The target is a Rieske domain-containing protein from Alphaproteobacteria.

Target sequence: MSESWHKLIAQDEFPETGKLAAIVAGWYVLVAKTDDGFHAVNDRCTHQAALLSGGRIRRGAVMCPLHGARFEMATGRCIGGAYKDLRTFDLRVEDGQIEVCVPDEPPGMEEVPVES

Starting antibody Fv, with its heavy (HC) and light (LC) chains each numbered sequentially: VH: EVQLLESGGGLVQPGGSLRLSCAASGFISDYSALSWVRQAPGKGLEWVSSINVRFGNTYYADSVKGRFTISRDNSKNTLYLQMNSLRAEDTAVYYCARTPVVIIFGINETDVWGQGTTVTVSS VL: QAVLTQPASLSASPGASASLTCTLRSGFFVRVYIIYWYQQKPGSPPQYLLRYASFSDKQQGSGVPSRFSGSKDASANAGILLISGLQSEDEADYYCMIQHGNAMVFGGGTKLTVL

Predicted structure:
């Protein structure tokens, strides 16, 4: 499966909220700044496909705003194990730029959130 | 803000070659792709080729693969399309366009299109 | 079958609304694509109007009047360009486009006539 790196935002322009939502070549991406760096996940809760970007980031985890499921940003792991883990994306900081790596193929229906 | 100006069109015989240029004024962000889109007389828009600004990857429509080459000179802020083995069906107005590849909520970068340059392939 | 299908022509009266559809072929799902819309007048290049992914993720082109808006009809598998309060200057060709992987895919265009 072919993947490509995309420039997302300059590190010093990252939102003060500590999170950023973007569409990168069709992929819905949520990036959060945590104590151990920047992490990228598919902006789609695995419970009912809600956007995660409306949720709070606490202690390195995002809480889905719809039903409160929590996921680790670094790994995508569903805390408590009730739902599938989030799809994650590789992320790097290159020359002060945050970049994410997404598949060249467009996302499928399972990878796109439902607008609530 | 950003303006695109195509040049290099003209009349050419089948089997001939032509190189199109697209001069950009203003900043082309790393969020962008630069593309060639053509329109045959009385017809709709057809994508031809794109180049990713940040990484330089190139992509081609099946109808032009092996005959056309897209390239960019970053130092001159200029996009090129080398067209070889031209055919009558390549007759069109060729537009240069900048489109965003990455959409960040709250950052508004829009598509920009040039005025077009006409290529006529005729004996 | 074309990936994007648009009706070839549409007519509407000044002051009325026009709803221009862009239907995706079976196997393509409108929910997963950003739908781009362009206006083209005779002798002129295409001009970007707007893009629409969802209610919360949409963008109006610079200087494009608010009477132009985008939406999606999931049951019809279509993107929609709505033009309200039609004016004679809205008479033009309208194209939809999606990015499929690294390719731009255009619809065939709709010629809008304002009578």
């Amino acid at each position: 499966m072919s993947e490509s790196w995309h420039k997302l935002i300059a590190q010093d322009e990252f939102p003060e909220t500590g999170k950023l939502a973007a569409i990168v070549a069709g992929w819905y991406v949520l990036v959060a700044k945590t104590d151990d760096g920047f992490h990228a996940v598919n902006d789609r809760c695995t419970h009912q496909a809600a956007l995660l970007s409306g949720g709070r980031i606490r202690r390195g985890a995002v809480m889905c705003p719809l039903h409160g499921a929590r996921f680790e940003m670094a790994t995508g792991r569903c805390i408590g194990g009730a739902y599938k883990d989030l799809r994650t994306f590789d992320l790097r900081v290159e020359d002060g730029q945050i970049e994410v790596c997404v598949p060249d193929e467009p996302p499928g229906m399972e990878e796109v959130p439902v607008e609530s | 803000e950003v303006q695109l100006l195509e040049s290099g069109g003209g009349l050419v015989q089948p089997g001939g070659s032509l190189r199109l240029s697209c001069a950009a004024s203003g900043f082309i962000s790393d969020y962008s792709a630069l593309s060639w889109v053509r329109q045959a007389p009385g017809k709709g828009l057809e994508w031809v080729s794109s180049i990713n600004v940040r990484f330089g990857n190139t992509y081609y429509a099946d109808s032009v693969k092996g005959r056309f080459t897209i390239s960019r000179d970053n130092s001159k802020n200029t996009l090129y399309l080398q067209m070889n083995s031209l055919r009558a069906e390549d007759t069109a107005v060729y537009y240069c366009a900048r489109t965003p590849v990455v959409i960040i909520f709250g950052i508004n970068e829009t598509d920009v299109w040039g005025q077009g340059t006409t290529v006529t392939v005729s004996s | 079958q074309a990936v994007l299908t648009q009706p070839a022509s549409l007519s509407a009266s000044p002051g009325a609304s026009a709803s221009l559809t862009c239907t995706l072929r079976s196997g393509f799902f409108v929910r997963v694509y950003i739908i781009y819309w362009y206006q083209q007048k005779p002798g002129s290049p295409p001009q970007y109007l707007l893009r629409y992914a969802s209610f919360s993720d949409k963008q109006q082109g610079s200087g494009v009047p608010s009477r132009f808006s985008g939406s999606k009809d999931a049951s019809a598998n279509a993107g929609i360009l709505l033009i309200s309060g039609l004016q004679s200057e809205d008479e033009a060709d309208y194209y939809c486009m999606i990015q499929h992987g690294n390719a731009m895919v255009f619809g065939g265009g709709t010629k809008l006539t304002v009578l």

All structures and effects on binding described here are computed predictions, not measurements.

## Mutant 1: HC F55Y/LC S56Y

HC F55 rests against target W5, H6 and E99, while LC S56 hydrogen-bonds to target E115. With both replaced by tyrosine, the binder is predicted to rank alongside the starting design, which remains the current lead. HC Y55 stays against W5 and H6 and forms a hydrogen bond to E99, whereas LC Y56 loses E115 and only grazes target L51. A gain and a loss may cancel, or neither may matter much.

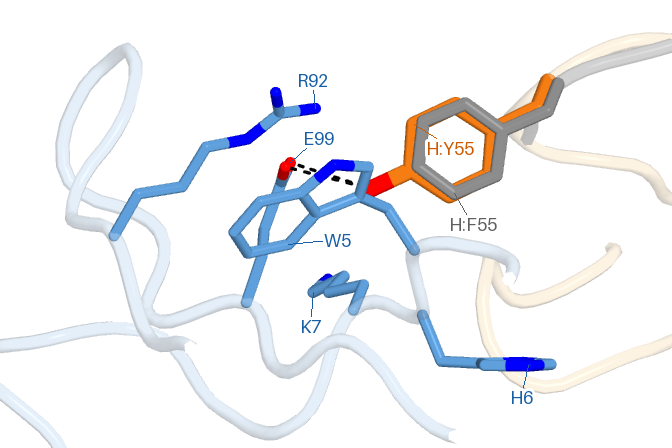
HC F55Y, with the old side chain in gray, the new one in orange and target W5, H6, K7, R92 and E99 in blue. Dashes in these pictures mark polar contacts in a single prediction; some don't hold up in repeat predictions, and the text doesn't count them.

## Mutant 2: HC Y31R

HC Y31, in CDR-H1, lies against the target strand residues K7 and L8 and hydrogen-bonds to the L8 backbone. Introducing arginine greatly improves predicted binding, and this mutant becomes the current lead. HC R31 keeps the hydrogen bond but gives up the packing, so the contacts do not explain the gain. A flexible polar side chain may suit this site better than a rigid ring.

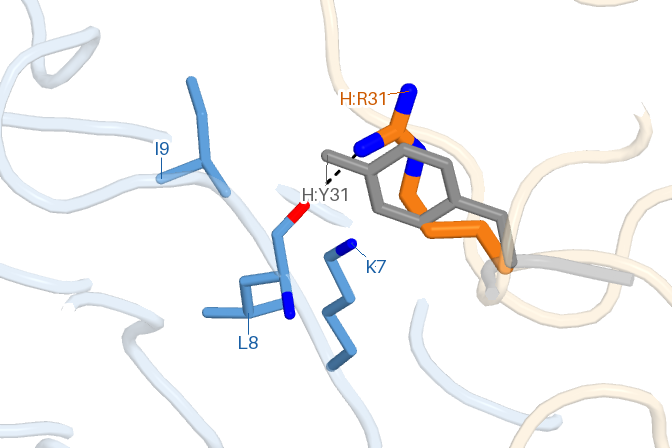
HC Y31R beside target K7, L8 and I9.

## Mutant 3: HC I104Y

HC I104, in CDR-H3, makes nonpolar contact with target L8 and L20. The complex bearing tyrosine here is expected to be far looser than that of the current lead, and isoleucine stays. The mutant cannot be placed reliably on the target, but a plausible reason is that the leucine patch cannot accommodate a long, hydroxyl-tipped ring.

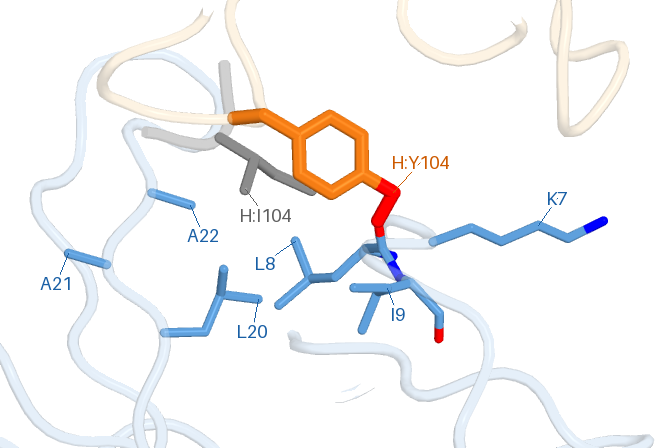
HC I104Y with target L8, I9, L20 and their neighbors.

## Mutant 4: HC V102I/LC F29N

HC V102 sits against target H6 and V24, and LC F29 against the target's helical M109. The pair is predicted to disfavor complex formation and is dropped. Both new residues keep those partners, although HC V101 loses its packing with target A25. The added carbon may nudge CDR-H3 aside, or asparagine may be a poorer match for methionine than a ring is.

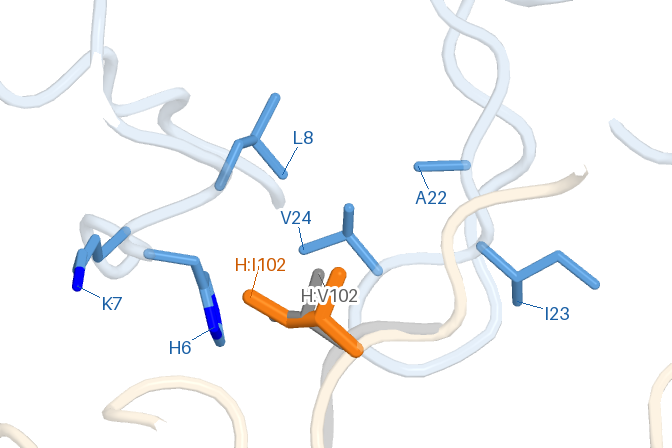
HC V102I with target H6, V24 and surrounding residues.

## Mutant 5: HC R31F

HC R31 donates a hydrogen bond to the backbone of target L8. The predicted effect of phenylalanine is much weaker binding, so arginine is retained. The ring leans on L8 but cannot form that bond. Since tyrosine forms it and also fares poorly, aromatic bulk is the likelier liability.

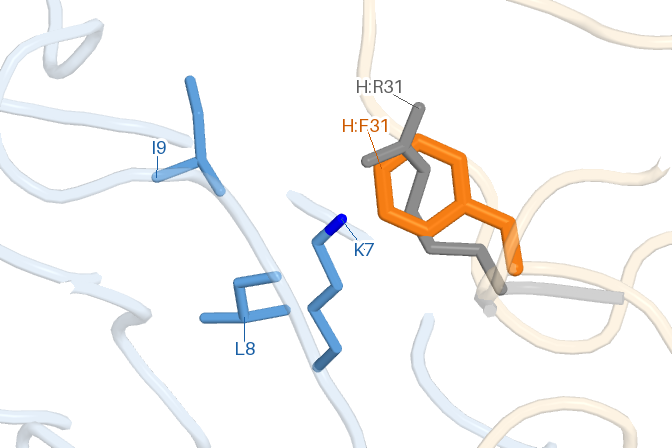
HC R31F next to target K7, L8 and I9.

## Mutant 6: HC F105I/LC F55E

HC F105 touches target A21 and pairs with it backbone to backbone, while the backbone of LC F55 hydrogen-bonds to target E115. This double mutant is computed to bind far more strongly than the current lead and replaces it.

Both positions keep their contacts. Elsewhere, HC R31 gains packing with target K7 despite their like charges, and HC F55 gains it with target E99. Two close arginine pairs also separate: HC R54 from target R92, and LC R31 from target R44. Relief of repulsion may contribute, but neither mutation can be credited alone.

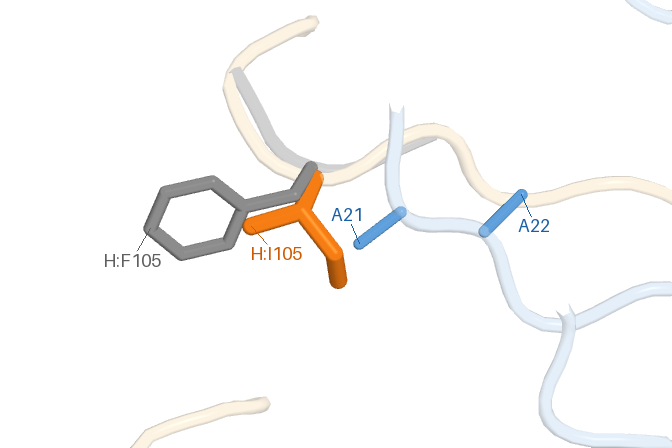
HC F105I beside target A21 and A22.

## Mutant 7: HC R54G

HC R54, in CDR-H2, lies against target K7 and forms a salt bridge with target E99. With glycine here, the binder is predicted to rank above the current lead, and the mutation is carried forward. The salt bridge disappears, but the glycine backbone hydrogen-bonds to K7, and HC F55 takes over from HC R31 in packing against that lysine. Removing a bulky cation beside K7 probably outweighs the lost ion pair.

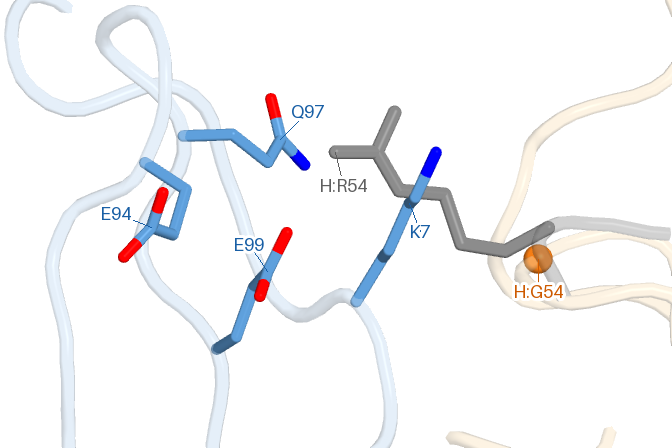
HC R54G with target K7, E94, Q97 and E99.

## Mutant 8: HC V102W

HC V102 contacts H6 and V24, which belong to separate strands of the target. Introducing tryptophan severely impairs predicted binding, and the current lead stands. No dependable bound arrangement emerges, though the indole is probably too large for the space that valine fills.

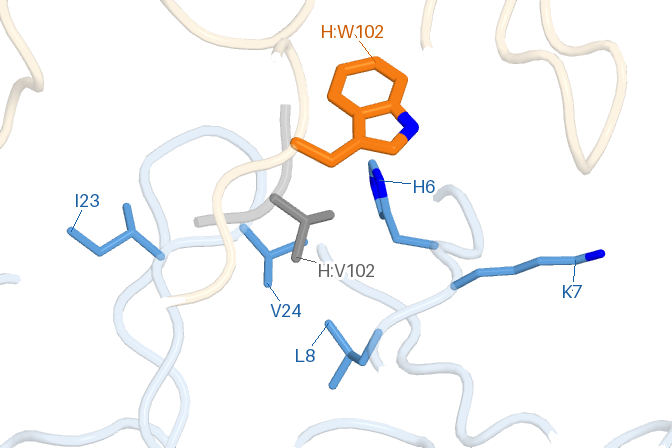
HC V102W among target H6, K7, L8, I23 and V24.

## Mutant 9: HC R31I/HC I103Y

HC R31 bonds to the backbone of target L8, and HC I103 shares a main-chain hydrogen bond with target I23. The modelled complex is much looser than that of the current lead, so neither mutation is kept. HC I31 merely brushes target K7 and L8, while HC Y103 keeps its bond and adds packing against I23. However, HC V102 loses target H6 and HC I104 loses target I9, suggesting a disturbed CDR-H3 fit. Either mutation could be responsible.

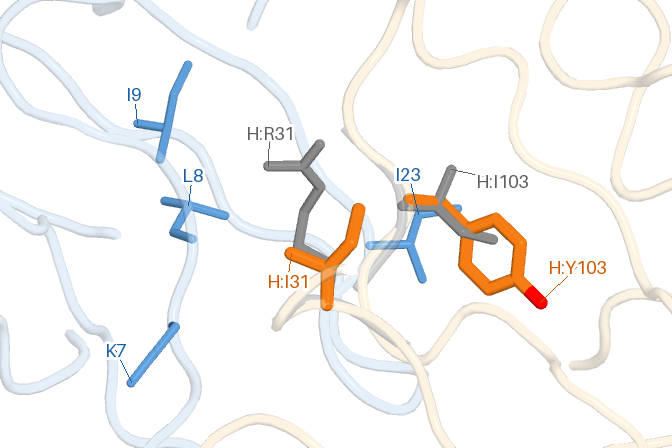
HC R31I/HC I103Y with target K7, L8, I9 and I23.

## Mutant 10: HC I104V

In the current lead, HC I104 reaches target L8, I9 and L20. Valine is predicted to leave complex formation essentially unaffected and is not adopted. It retains only L20, which suggests that a compact, branched hydrophobe is enough here even with shorter reach.

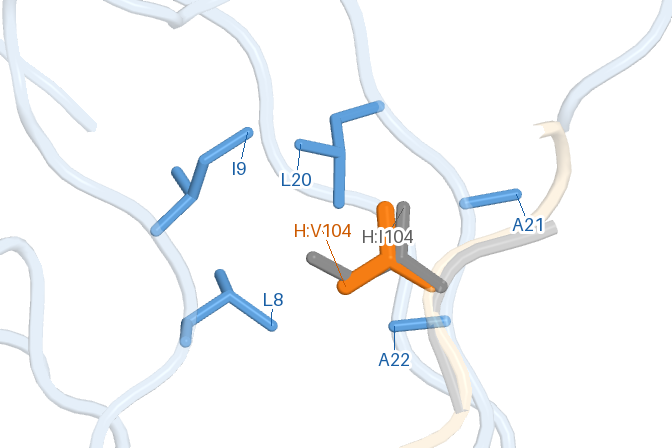
HC I104V facing target L8, I9, L20, A21 and A22.

## Mutant 11: HC R31N

HC R31 engages the target through its hydrogen bond to the L8 backbone. The expected effect of asparagine is neither stronger nor weaker binding, and arginine stays. HC N31 only skims target K7 and L8, while HC I105 gains contact with target I23. Neither the positive charge nor the hydrogen bond appears essential in this background, so the earlier gain at this position may owe more to removing tyrosine.

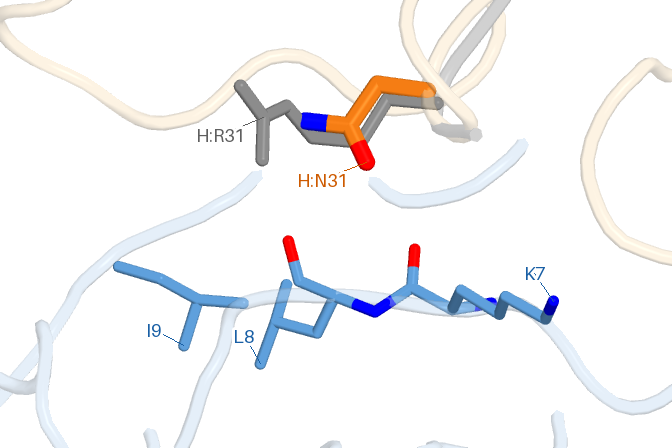
HC R31N near target K7, L8 and I9.

## Mutant 12: LC R31F

LC R31, in CDR-L1, hydrogen-bonds to the backbone of target M109, V112 and P113 and lies against M109 and V114. The phenylalanine mutant is computed to bind about as strongly as the current lead, which is kept. The ring loses the hydrogen bonds and settles against target V112 and V114, where nonpolar contact may make up the difference.

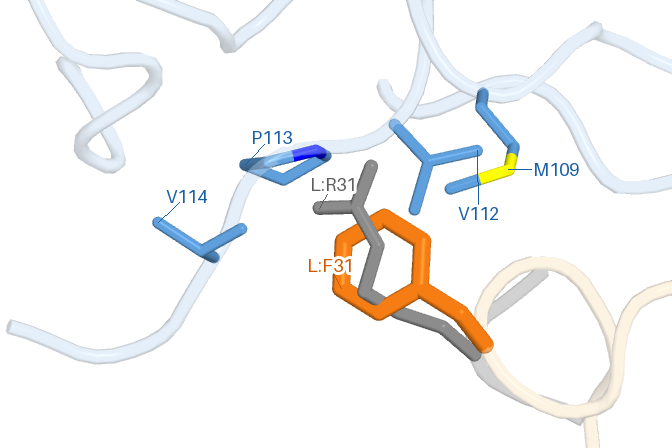
LC R31F with target M109, V112, P113 and V114.

## Mutant 13: HC V101H/HC V102F

HC V101 pairs with target A25 through the main chain, and HC V102 meets target H6 and V24. With both mutations, the binder is predicted to rank far below the current lead, so the valines remain. HC H101 trades the A25 bond for packing and a hydrogen bond with H6. HC F102 spreads over target H6, K7, L8 and V24, and HC I104 loses target I9. The larger side chains probably lever the loop out of its backbone pairing, though their separate effects are unknown.

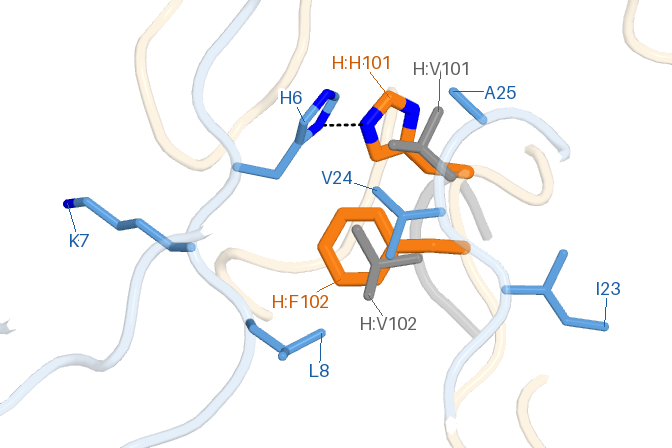
HC V101H/HC V102F with target H6, K7, L8, I23, V24 and A25.

## Mutant 14: HC V102A/LC V32Y

HC V102 bridges target H6 and V24, while LC V32 touches target M109 and V112. Together the mutations sharply impair predicted binding and are discarded. HC A102 reaches only V24. LC Y32 keeps both partners, but LC F29 and LC R31 lose their hold on M109. An underfilled heavy-chain site, crowding in CDR-L1, or both could account for the loss.

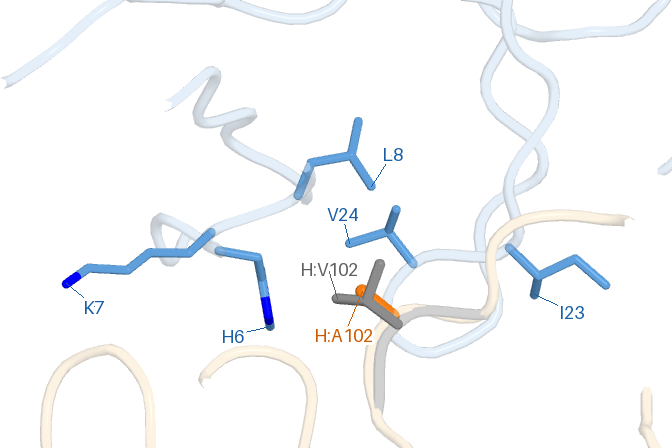
HC V102A with target H6, V24 and nearby residues.

## Mutant 15: HC N52Y/HC I104N

HC N52 has only glancing contact with target H6, whereas HC I104 nestles against target L8, I9 and L20. The complex bearing both mutations is predicted to be far looser, and the current lead is unchanged. HC Y52 now presses against H6, which HC V102 no longer does. HC N104 leaves the hydrophobic patch, and HC I105 moves onto L8 and L20, losing its backbone bond to target A21. The loop may slip to avoid burying a polar amide, although the tyrosine could also contribute.

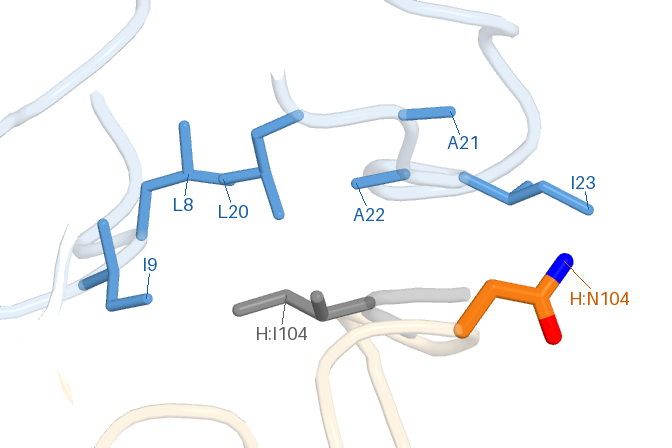
HC I104N with target L8, I9, L20, A21, A22 and I23.

## The resulting design

The best design overall is mutant 7, which carries HC Y31R/HC R54G/HC F105I/LC F55E and is predicted to bind far better than the starting antibody.

Its sequence: VH: EVQLLESGGGLVQPGGSLRLSCAASGFISDRSALSWVRQAPGKGLEWVSSINVGFGNTYYADSVKGRFTISRDNSKNTLYLQMNSLRAEDTAVYYCARTPVVIIIGINETDVWGQGTTVTVSS VL: QAVLTQPASLSASPGASASLTCTLRSGFFVRVYIIYWYQQKPGSPPQYLLRYASESDKQQGSGVPSRFSGSKDASANAGILLISGLQSEDEADYYCMIQHGNAMVFGGGTKLTVL

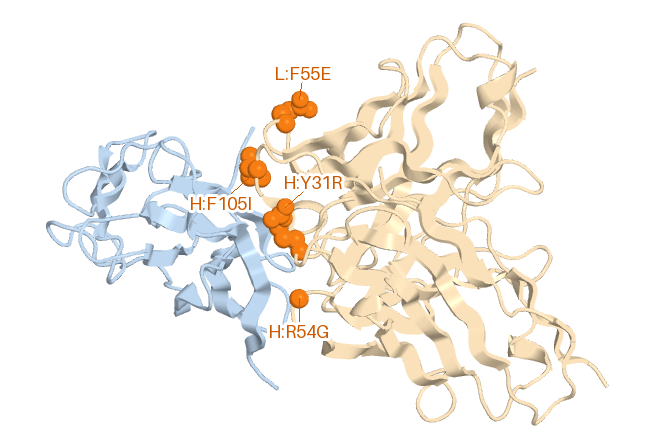
The whole final complex, with the target in pale blue, the binder in pale orange and side chains that differ from the start as orange spheres.

The predictions favor a CDR-H3 that runs along a target strand, with the backbones of HC 101, 103 and 105 bonded to target A25, I23 and A21. The side chains in between are best compact and hydrophobic: valine at HC 102 against target H6 and V24, and isoleucine or valine at HC 104 against target L20. Isoleucine at HC 105 and glutamate at LC 55 are supported only as a pair.

Around target K7, the favored arrangement has a salt bridge from HC D30, a polar, nonaromatic residue at HC 31, glycine at HC 54 and a ring at HC 55. On the light chain, F29 and V32 cover target M109, position 31 accepts arginine or phenylalanine, and CDR-L2 serines hydrogen-bond to target E115.

The predictions argue against aromatic rings at HC 31, 102 and 104. Less certainly, because the evidence comes from double mutants, they also disfavor other size changes at HC 102, a polar residue at HC 104, and added side-chain contact that costs CDR-H3 its backbone pairing.